An exposed protein backbone and a patch of nonpolar side chains make different demands on a binder. The first offers hydrogen bonds that depend on alignment, while the second offers surface that can be shielded from water by a partner of complementary shape. Both lay side by side on the target considered here, the pyrroline-5-carboxylate reductase dimerisation domain-containing protein of Micropruina glycogenica. All structures and effects on binding described below were computed, and none was measured in a laboratory.

The target sequence was MAEVSRGIPAVSVANRAGLTPVFPPGGAADELFDRLGSTLPVASEQVLDATSVASATVAVYFAYLTAISDWVTAQGLPPEHPRRLVGAVFTGVNADLAEPAGFDELARHHATPGGQNERLLAGVRAAGVYDSIARELDRLLKA

The starting design, a 90-residue minibinder, was MSDKLFIFYDNGKFYVIHKGIVITANSLKELIAILKALSEITDDPDLKAKLDESRKQVEELEKKYEESDDEDNRELFREFFEKLEKNQNQ

Modelled complex:
Amino acid sequence: MAEVSRGIPAVSVANRAGLTPVFPPGGAADELFDRLGSTLPVASEQVLDATSVASATVAVYFAYLTAISDWVTAQGLPPEHPRRLVGAVFTGVNADLAEPAGFDELARHHATPGGQNERLLAGVRAAGVYDSIARELDRLLKA
Amino acid sequence: MSDKLFIFYDNGKFYVIHKGIVITANSLKELIAILKALSEITDDPDLKAKLDESRKQVEELEKKYEESDDEDNRELFREFFEKLEKNQNQ
């Protein structure tokens, strides 16, 4: 019986709201991380490593917000306003992350047929942005 | 299980090891959150004091990192955590 267990917590553990991947299931890490939120037991070290890779996307998320903010600045807003605007837009939809709906469903919920949201998403997807993210995640897992 | 607390940096990741639990973090912010959370739930005052002191030191490192224009801070992290590890193994 293994006495060593591993967990990969996110910053939300500081608020006792973490969902922490652990391996092996049923070890000491379960008790610890259940006190800091909940645990996500996984079946192997490989799966655990994949959850770590997935959680490393936080910097990419903020770089995405930066790209939007820079674009808004280029449209003529004074530089202090694009940061506030982009922050408010994404803060405003943050509660949707707690809903059980899939992320593709949430994306459709925030779009209308023929509207700007739909057209932008289609263009970004066709440009291969999400495929590129998957390839970089694969590279991290192989490293 | 050993009651010793190990906190170190290796190959771009941060580790906290205590009582057979290995905790991996990908950033200083995650490490700080872990140390804070562990300190808040432990009943062991000696462990709590070690966690709080370590958290404060890592917070100082984070401040230096955020104030630096240097894009390669790997040596700064290595030197810091080598000192931290030595102090905890005495």

The binder's third strand ran alongside a target loop, with binder Val22 and Thr24 making backbone hydrogen bonds to target Ser5 and Gly7. Ile21 and Ile23, on the same strand, and several residues of the binder's first helix faced a largely nonpolar target surface that included Pro9, Val11, Leu32, Phe33 and Leu36. At each step, substitutions were made in the best design so far, called the baseline, and the variant was compared with it.

The first step introduced I21T, I23F, A33E and L38E, and predicted binding fell sharply. In the baseline, binder Ile21 lay against target Ala28, Ala29 and Leu32, Ile23 against Pro9 and Phe33, Ala33 against Val11, and Leu38 against Leu32. The variant could not be placed reliably on the target. A hydroxyl, a bulky ring and two carboxylates were probably too much for this nonpolar surface, although their separate effects were unknown. The starting design remained the baseline.

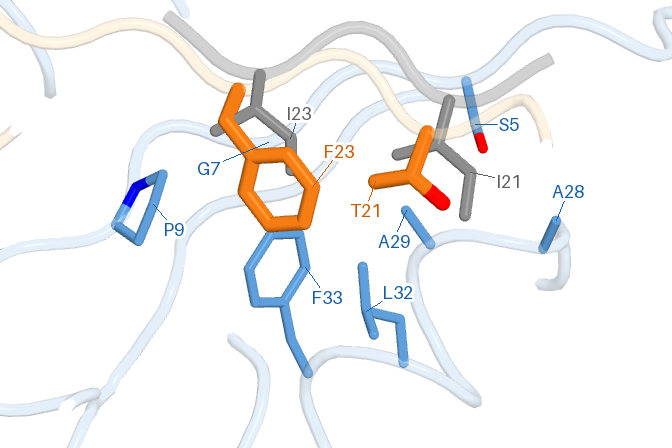
I21T and I23F are overlaid on the earlier pose near target Pro9, Ala28, Leu32 and Phe33, with old side chains gray, new ones orange and target residues blue. Dashes in these pictures mark polar contacts in a single prediction; the text goes by what most predictions agree on, which may be fewer bonds.

With T24Q in place, the binder was expected to bind far better. Like the threonine, Gln24 hydrogen-bonded to target Arg6 and paired its backbone with Gly7, but it also rested against Ile8. Its longer side chain plausibly supplied nonpolar contact while keeping a polar tip available. That appeared to outweigh the loss of hydrogen bonds from binder Gly20 and Asn26 to the backbones of target Ser5 and Ser52, respectively. This variant became the baseline.

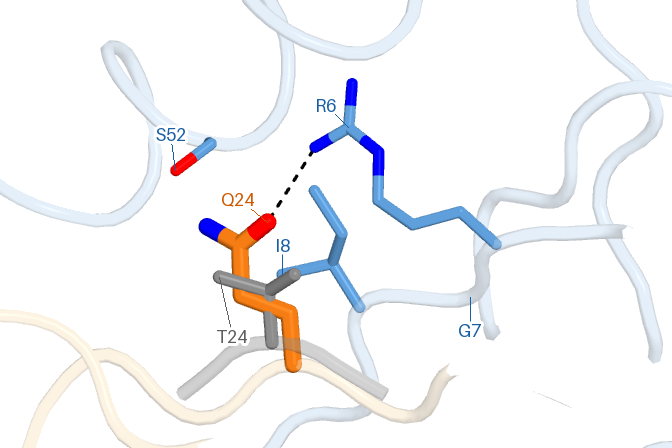
T24Q is shown with target Arg6, Gly7, Ile8 and Ser52.

The combination of A37G, E40S and L76D strengthened the predicted interaction. In the binder's first helix, Gly37 gave up most of the alanine's contact with target Val13 and Leu36. Ser40, however, formed hydrogen bonds with target Arg16, including one through the backbone, where the glutamate had only grazed it. Position 76 lay away from the interface. Smaller residues may have let the helix settle differently, as binder His18 gained target Leu32 and Ile21 gained Phe33, but no substitution could be credited alone. All three were carried forward.

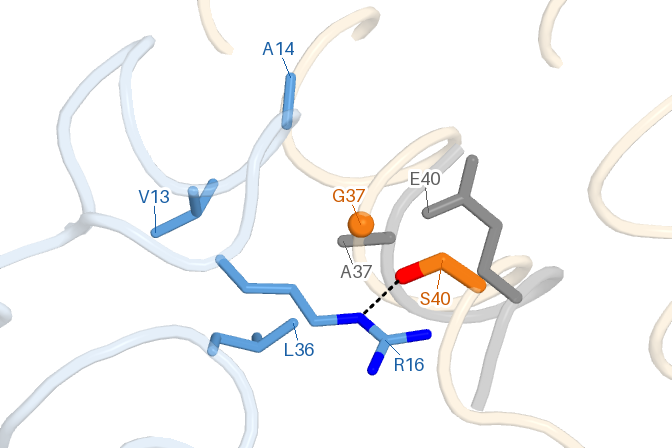
A37G and E40S are shown with target Val13, Ala14, Arg16 and Leu36.

The next step evaluated V22A, I23Y, E30Q and A33S, which gave a much looser predicted binder. Binder Val22 had lain against target Arg6, Ile23 against Pro9 and Phe33, and Ala33 against Val11 and Ala14, while Glu30 was peripheral. No dependable arrangement of the complex emerged. As in the first step, a ring at position 23 accompanied a polar residue at 33, so either could have been responsible. The baseline was unchanged.

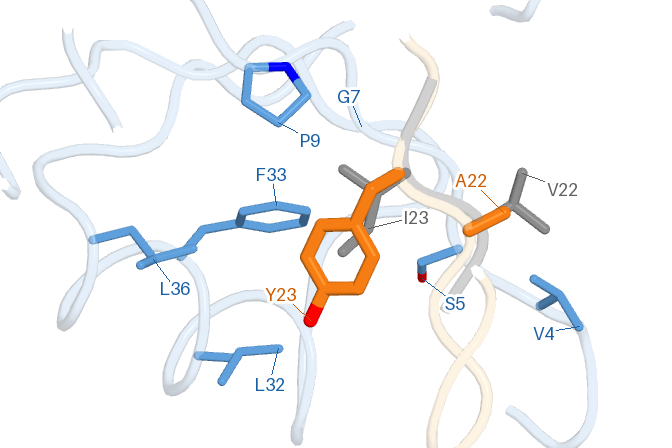
V22A and I23Y are shown near target Ser5, Gly7, Pro9 and Phe33.

Relative to the baseline, V22L made the modelled interaction neither stronger nor weaker. Leu22 kept the backbone hydrogen bonds to target Ser5 and Gly7 and the contact with Arg6. A position that works largely through its main chain might be expected to tolerate such an exchange. The substitution was not adopted at this step.

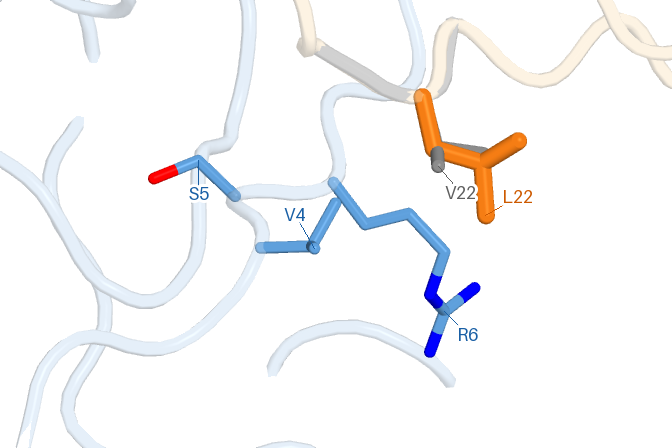
V22L is shown with target Val4, Ser5 and Arg6.

When N11G, V22L, E30I and E85T were made together, predicted binding rose. Binder positions 11 and 85 had no lasting contact with the target, and Leu22 again behaved like the valine. Ile30 replaced a charge with a hydrocarbon near target Pro9 and Val11, which might suit that surface, but it only brushed them. The contacts therefore did not explain the gain, and V22L alone had been neutral. All four substitutions entered the baseline.

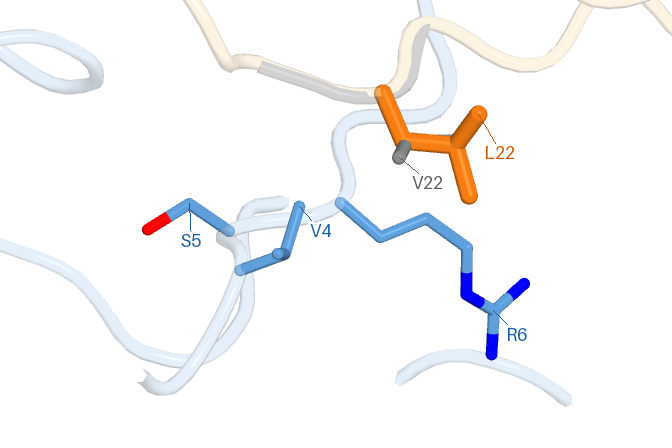
V22L is shown beside target Val4, Ser5 and Arg6.

Carrying A33L, the binder was expected to bind worse. Leu33 met the same target residues as the alanine, Val11 and Ala14, and binder Ile30 gained contact with Val11. No lost contact accounted for the decline. One possibility was that the helix already sat close to the target here, leaving little room for a larger side chain. Alanine was retained.

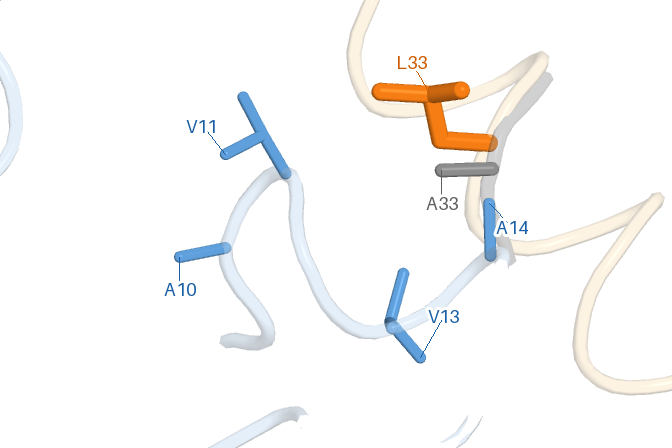
A33L is shown with target Ala10, Val11, Val13 and Ala14.

The substitution I41G weakened the predicted interaction. Binder Ile41 had nestled against target Arg16, Arg35 and Leu36, with a backbone hydrogen bond to Arg35. Glycine barely reached the arginines, and neighbouring Ser40 lost its hydrogen bonds to Arg16. Arginine has a hydrocarbon stem beneath its charged tip, and the isoleucine probably fitted against these stems while steadying this part of the helix. Ile41 stayed.

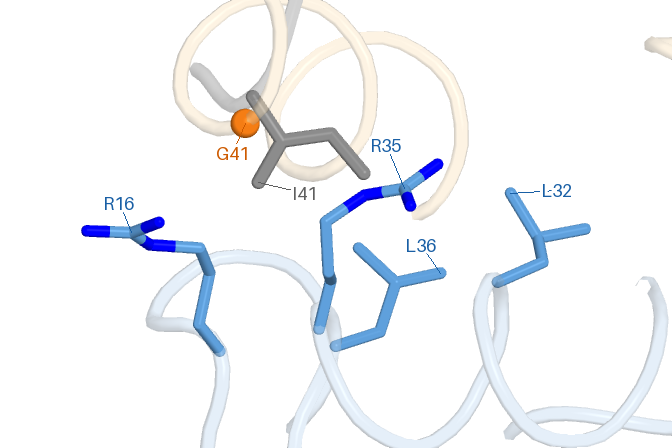
I41G is shown with target Arg16, Leu32, Arg35 and Leu36.

Next came I21V, I34V, E79K and N89A, and the resulting design was predicted to bind about as tightly as the baseline. Val21 still reached target Ala28, Ala29, Leu32 and Phe33, and Val34 still met Pro9. Positions 79 and 89, in the binder's third helix, stayed clear of the target. Valine preserves the branched, nonpolar character of isoleucine, which probably explained the tolerance. None of these changes was kept.

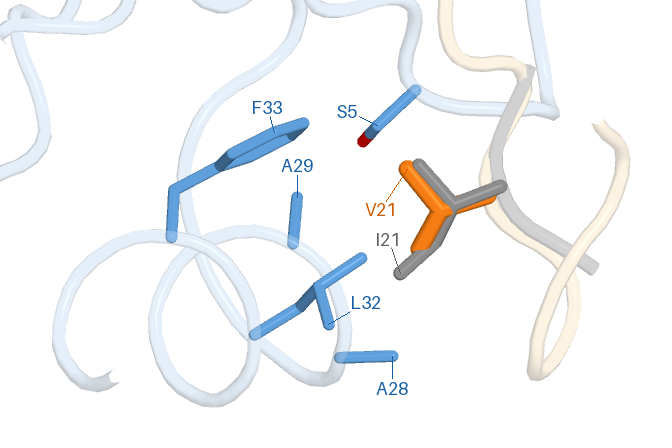
I21V is shown with target Ala28, Ala29, Leu32 and Phe33.

Compared with the baseline, I21E, L22M and I34V made the computed interaction weaker. Glu21 hydrogen-bonded to the backbone of target Ser5 and stayed beside Ala28 and Ala29, but it abandoned Leu32 and Phe33. Met22 and Val34 preserved the contacts of their predecessors. The glutamate was thus the likeliest cause, since a carboxylate is costly to bury among nonpolar groups. The variant was set aside.

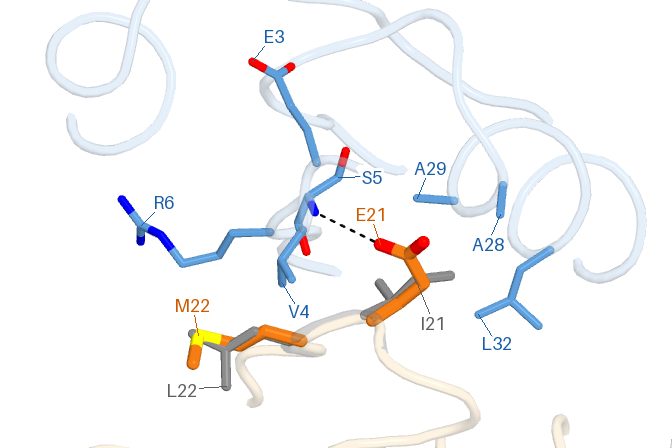
I21E and L22M are shown with target Ser5, Arg6, Ala28, Ala29 and Leu32.

With I21N, A33I and I41Y on the binder, predicted binding dropped steeply. Asn21, like the glutamate, exchanged target Leu32 and Phe33 for a hydrogen bond to the Ser5 backbone, suggesting that even an uncharged polar group fitted poorly. Ile33 reached no target residue beyond those the alanine had met. Tyr41 lay against Arg35 but lost the backbone hydrogen bond to it, along with Arg16 and Leu36. The cost may have been shared among the three, and the baseline stood.

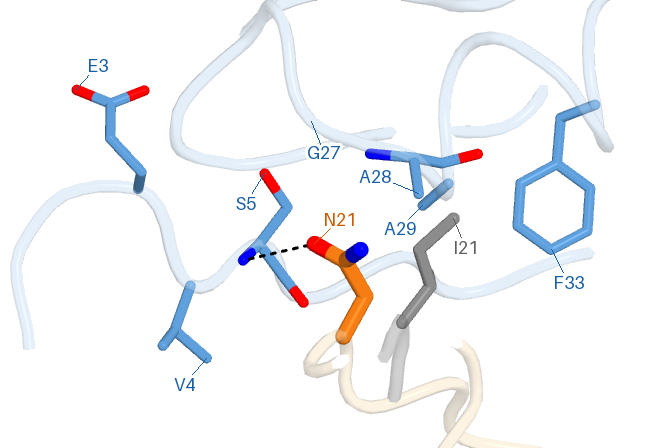
I21N is shown with target Ser5, Ala28, Ala29 and Phe33.

A binder bearing L22Y, Q24D, A33F and I41Y was expected to bind far worse. Tyr22 kept the strand pairing and added target Val4. Asp24 formed a salt bridge with Arg6 but lacked the hydrogen bond to Ser52 that Gln24 made in this baseline. The ring at binder position 33 moved off Val11 toward Val13 and Leu36, and Tyr41 again lost Arg16 and Leu36. Binder Ile21 also separated from target Leu32 and Phe33, suggesting that the added bulk disturbed the wider fit. Nothing was carried forward.

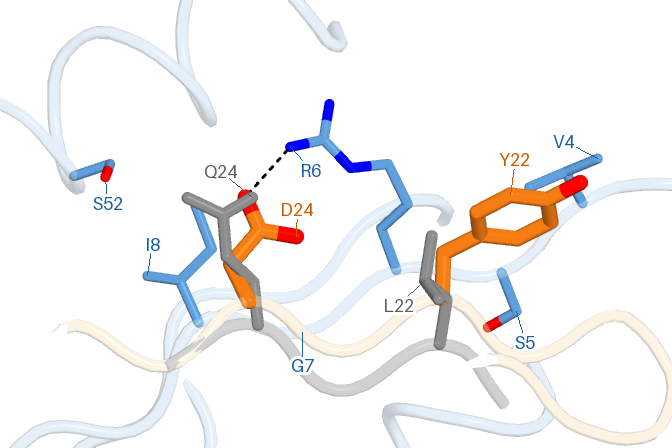
Q24D and L22Y are shown with target Val4, Arg6, Ile8 and Ser52.

Together, I23S, K29I and I41E greatly weakened the modelled interaction. Ser23 kept target Pro9 but no longer reached Phe33, while binder position 29 remained marginal to Val11. Glu41 made a salt bridge with target Arg35 and touched Leu32 and Leu36, yet lost Arg16 and the backbone hydrogen bond. The new charge pair evidently did not compensate for the changes as a whole, which removed two isoleucines from the interface. The baseline was kept.

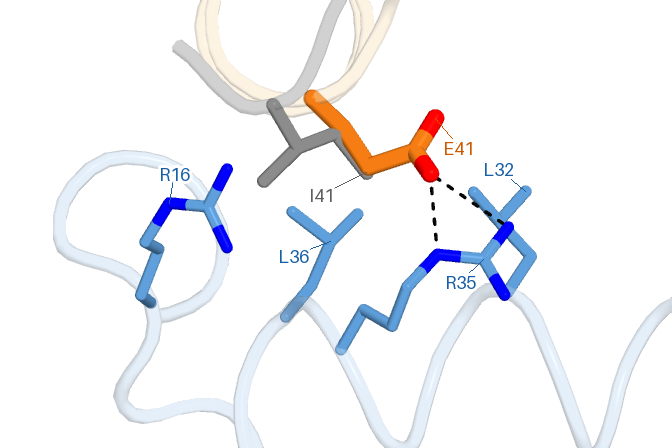
I41E is shown with target Arg16, Leu32, Arg35 and Leu36.

The following step tested Q24R, N26H and L38F, yielding a looser predicted binder. Arg24 found a salt bridge with target Asp49 but gave up the hydrogen bonds to Arg6 and Ser52. In the adjoining binder loop, His26 traded Ser52 for Ser55 and Ala56. Phe38 pressed against target Leu32, Phe33 and Leu36, whereas binder His18 lost Leu32 and Ile21 lost Phe33. The new contacts seemed to displace existing ones, and the variant was dropped.

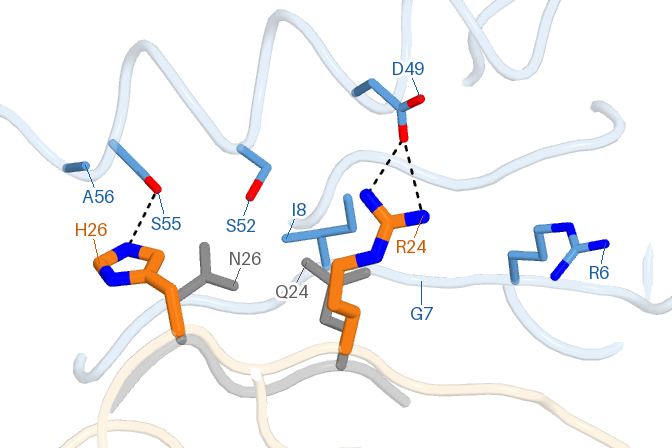
Q24R and N26H are shown with target Arg6, Asp49, Ser52, Ser55 and Ala56.

Against the same baseline, L22Q, L38M and I41F made the predicted interaction weaker. Gln22 added a hydrogen bond to target Arg6. Met38 and Phe41 both reached target Leu32, and Phe41 kept the isoleucine's neighbours but not its backbone hydrogen bond. Meanwhile binder His18 and Ile21 lost Leu32, and Ile21 lost Phe33 as well. Crowding around Leu32 may have pushed these residues aside. The substitutions were not retained.

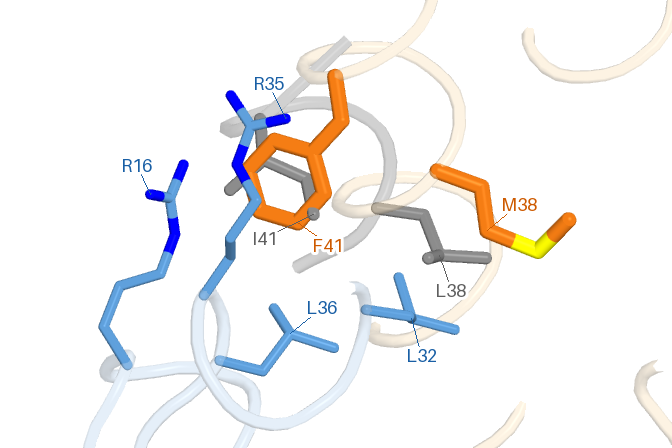
I41F and L38M are shown with target Arg16, Leu32, Arg35 and Leu36.

With K29N on the binder, predicted binding was essentially level. Lysine and asparagine alike only skimmed target Val11 from the first helix, so the charge and length of this side chain appeared to matter little. The baseline kept Lys29.

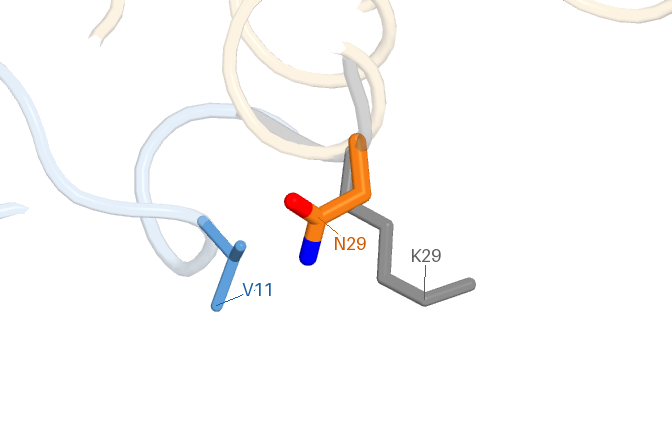
K29N is shown with target Val11.

Given I23S, Q24Y and K36W, the binder was expected to bind worse. Ser23 made only faint contact with the target, having lost the isoleucine's hold on Pro9 and Phe33. Tyr24 retained Arg6, Gly7 and Ile8 but not Ser52. At binder position 36, tryptophan left target Ala14 for Arg16, Arg35 and Leu36. The whole binder shifted, perhaps because bulk had been removed from the strand and added to the helix. The baseline did not change.

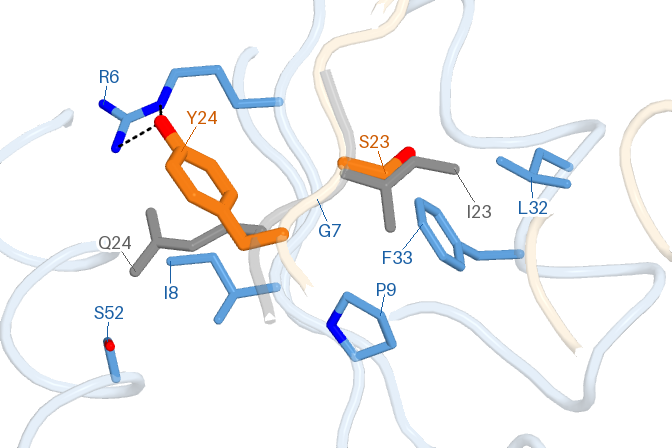
Q24Y and I23S are shown with target Arg6, Ile8, Pro9, Phe33 and Ser52.

The set I23M, Q24D and K29G weakened the computed interaction. Met23 touched target Phe33 but not Pro9, suggesting that an unbranched chain filled this space less well. Asp24 again paired with Arg6 and missed Ser52, although binder Asn26 gained hydrogen bonds to the Ser52 backbone and Ser55. Gly29 remained peripheral. Binder Lys13 also came near target Arg6, a potentially repulsive pairing. This variant was discarded.

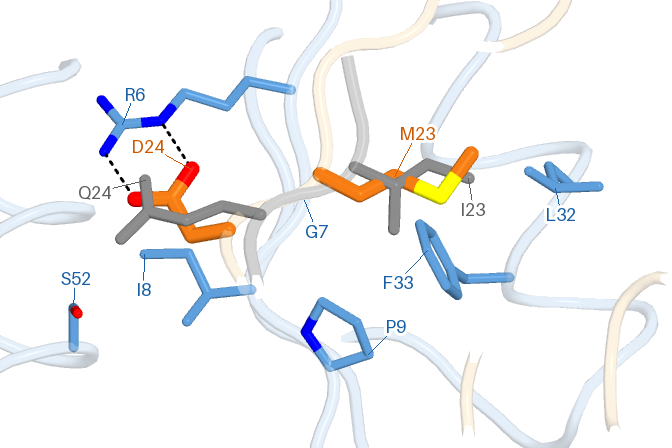
Q24D and I23M are shown with target Arg6, Pro9, Phe33 and Ser52.

Another step evaluated I21W, L22Q and A33F, and the result was a far looser predicted binder. Its position on the target was too uncertain for contacts to be assigned. Gln22 had earlier been compatible with strand pairing, so suspicion fell on the large rings. One replaced Ile21 beside target Leu32 and Phe33, and the other replaced Ala33 beside Val11 and Ala14. The baseline again stood.

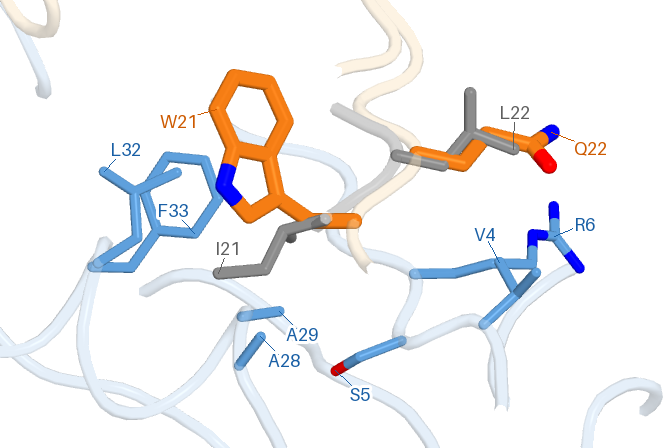
I21W and L22Q are shown near target Arg6, Ala28, Leu32 and Phe33.

The best design overall was the one obtained in the sixth step. It carried N11G, V22L, T24Q, E30I, A37G, E40S, L76D and E85T, had a confidently modelled interface, and was predicted to bind far better than the starting design.

Its sequence was MSDKLFIFYDGGKFYVIHKGILIQANSLKILIAILKGLSSITDDPDLKAKLDESRKQVEELEKKYEESDDEDNREDFREFFEKLTKNQNQ

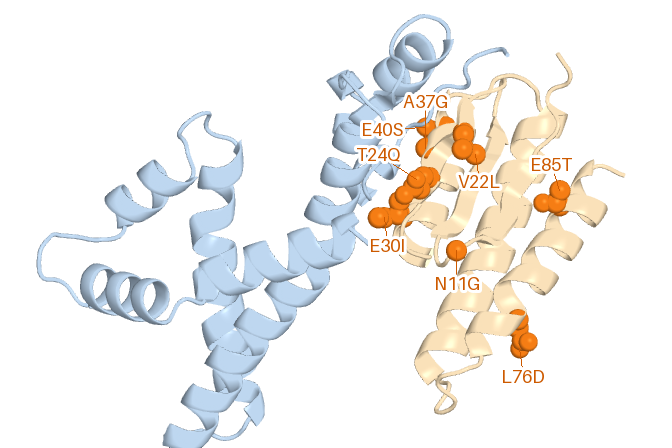
The final complex is shown with the target pale blue, the binder pale orange and the side chains that differ from the start as orange spheres.

For this target, the predictions favored a binder strand paired through positions 22 and 24 with the backbone of target Ser5 and Gly7. Valine and leucine served equally at 22. At 24 they favored glutamine, which lay against Ile8 and hydrogen-bonded to Arg6 and Ser52, and which gave the only gain traceable to a single substitution. Branched aliphatic residues suited the nonpolar face: isoleucine or valine at 21 against target Leu32 and Phe33, isoleucine at 23 against Pro9 and Phe33, and isoleucine or valine at 34 against Pro9. Along the binder helix, they favored alanine at 33 facing Val11 and Ala14, and isoleucine at 41 against Arg16, Arg35 and Leu36. Serine at 40, hydrogen-bonded to Arg16, was favored in company with glycine at 37.

The predictions disfavored enlarging binder Ala33 to leucine and removing the side chain of Ile41. On the less direct evidence of combined substitutions, they also disfavored polar or aromatic residues at 21, 23, 33 and 41, and bulkier or charged replacements at 38. New salt bridges at 24 or 41 never rescued a variant, and the modelled site consistently favored keeping its close nonpolar fit and existing hydrogen bonds.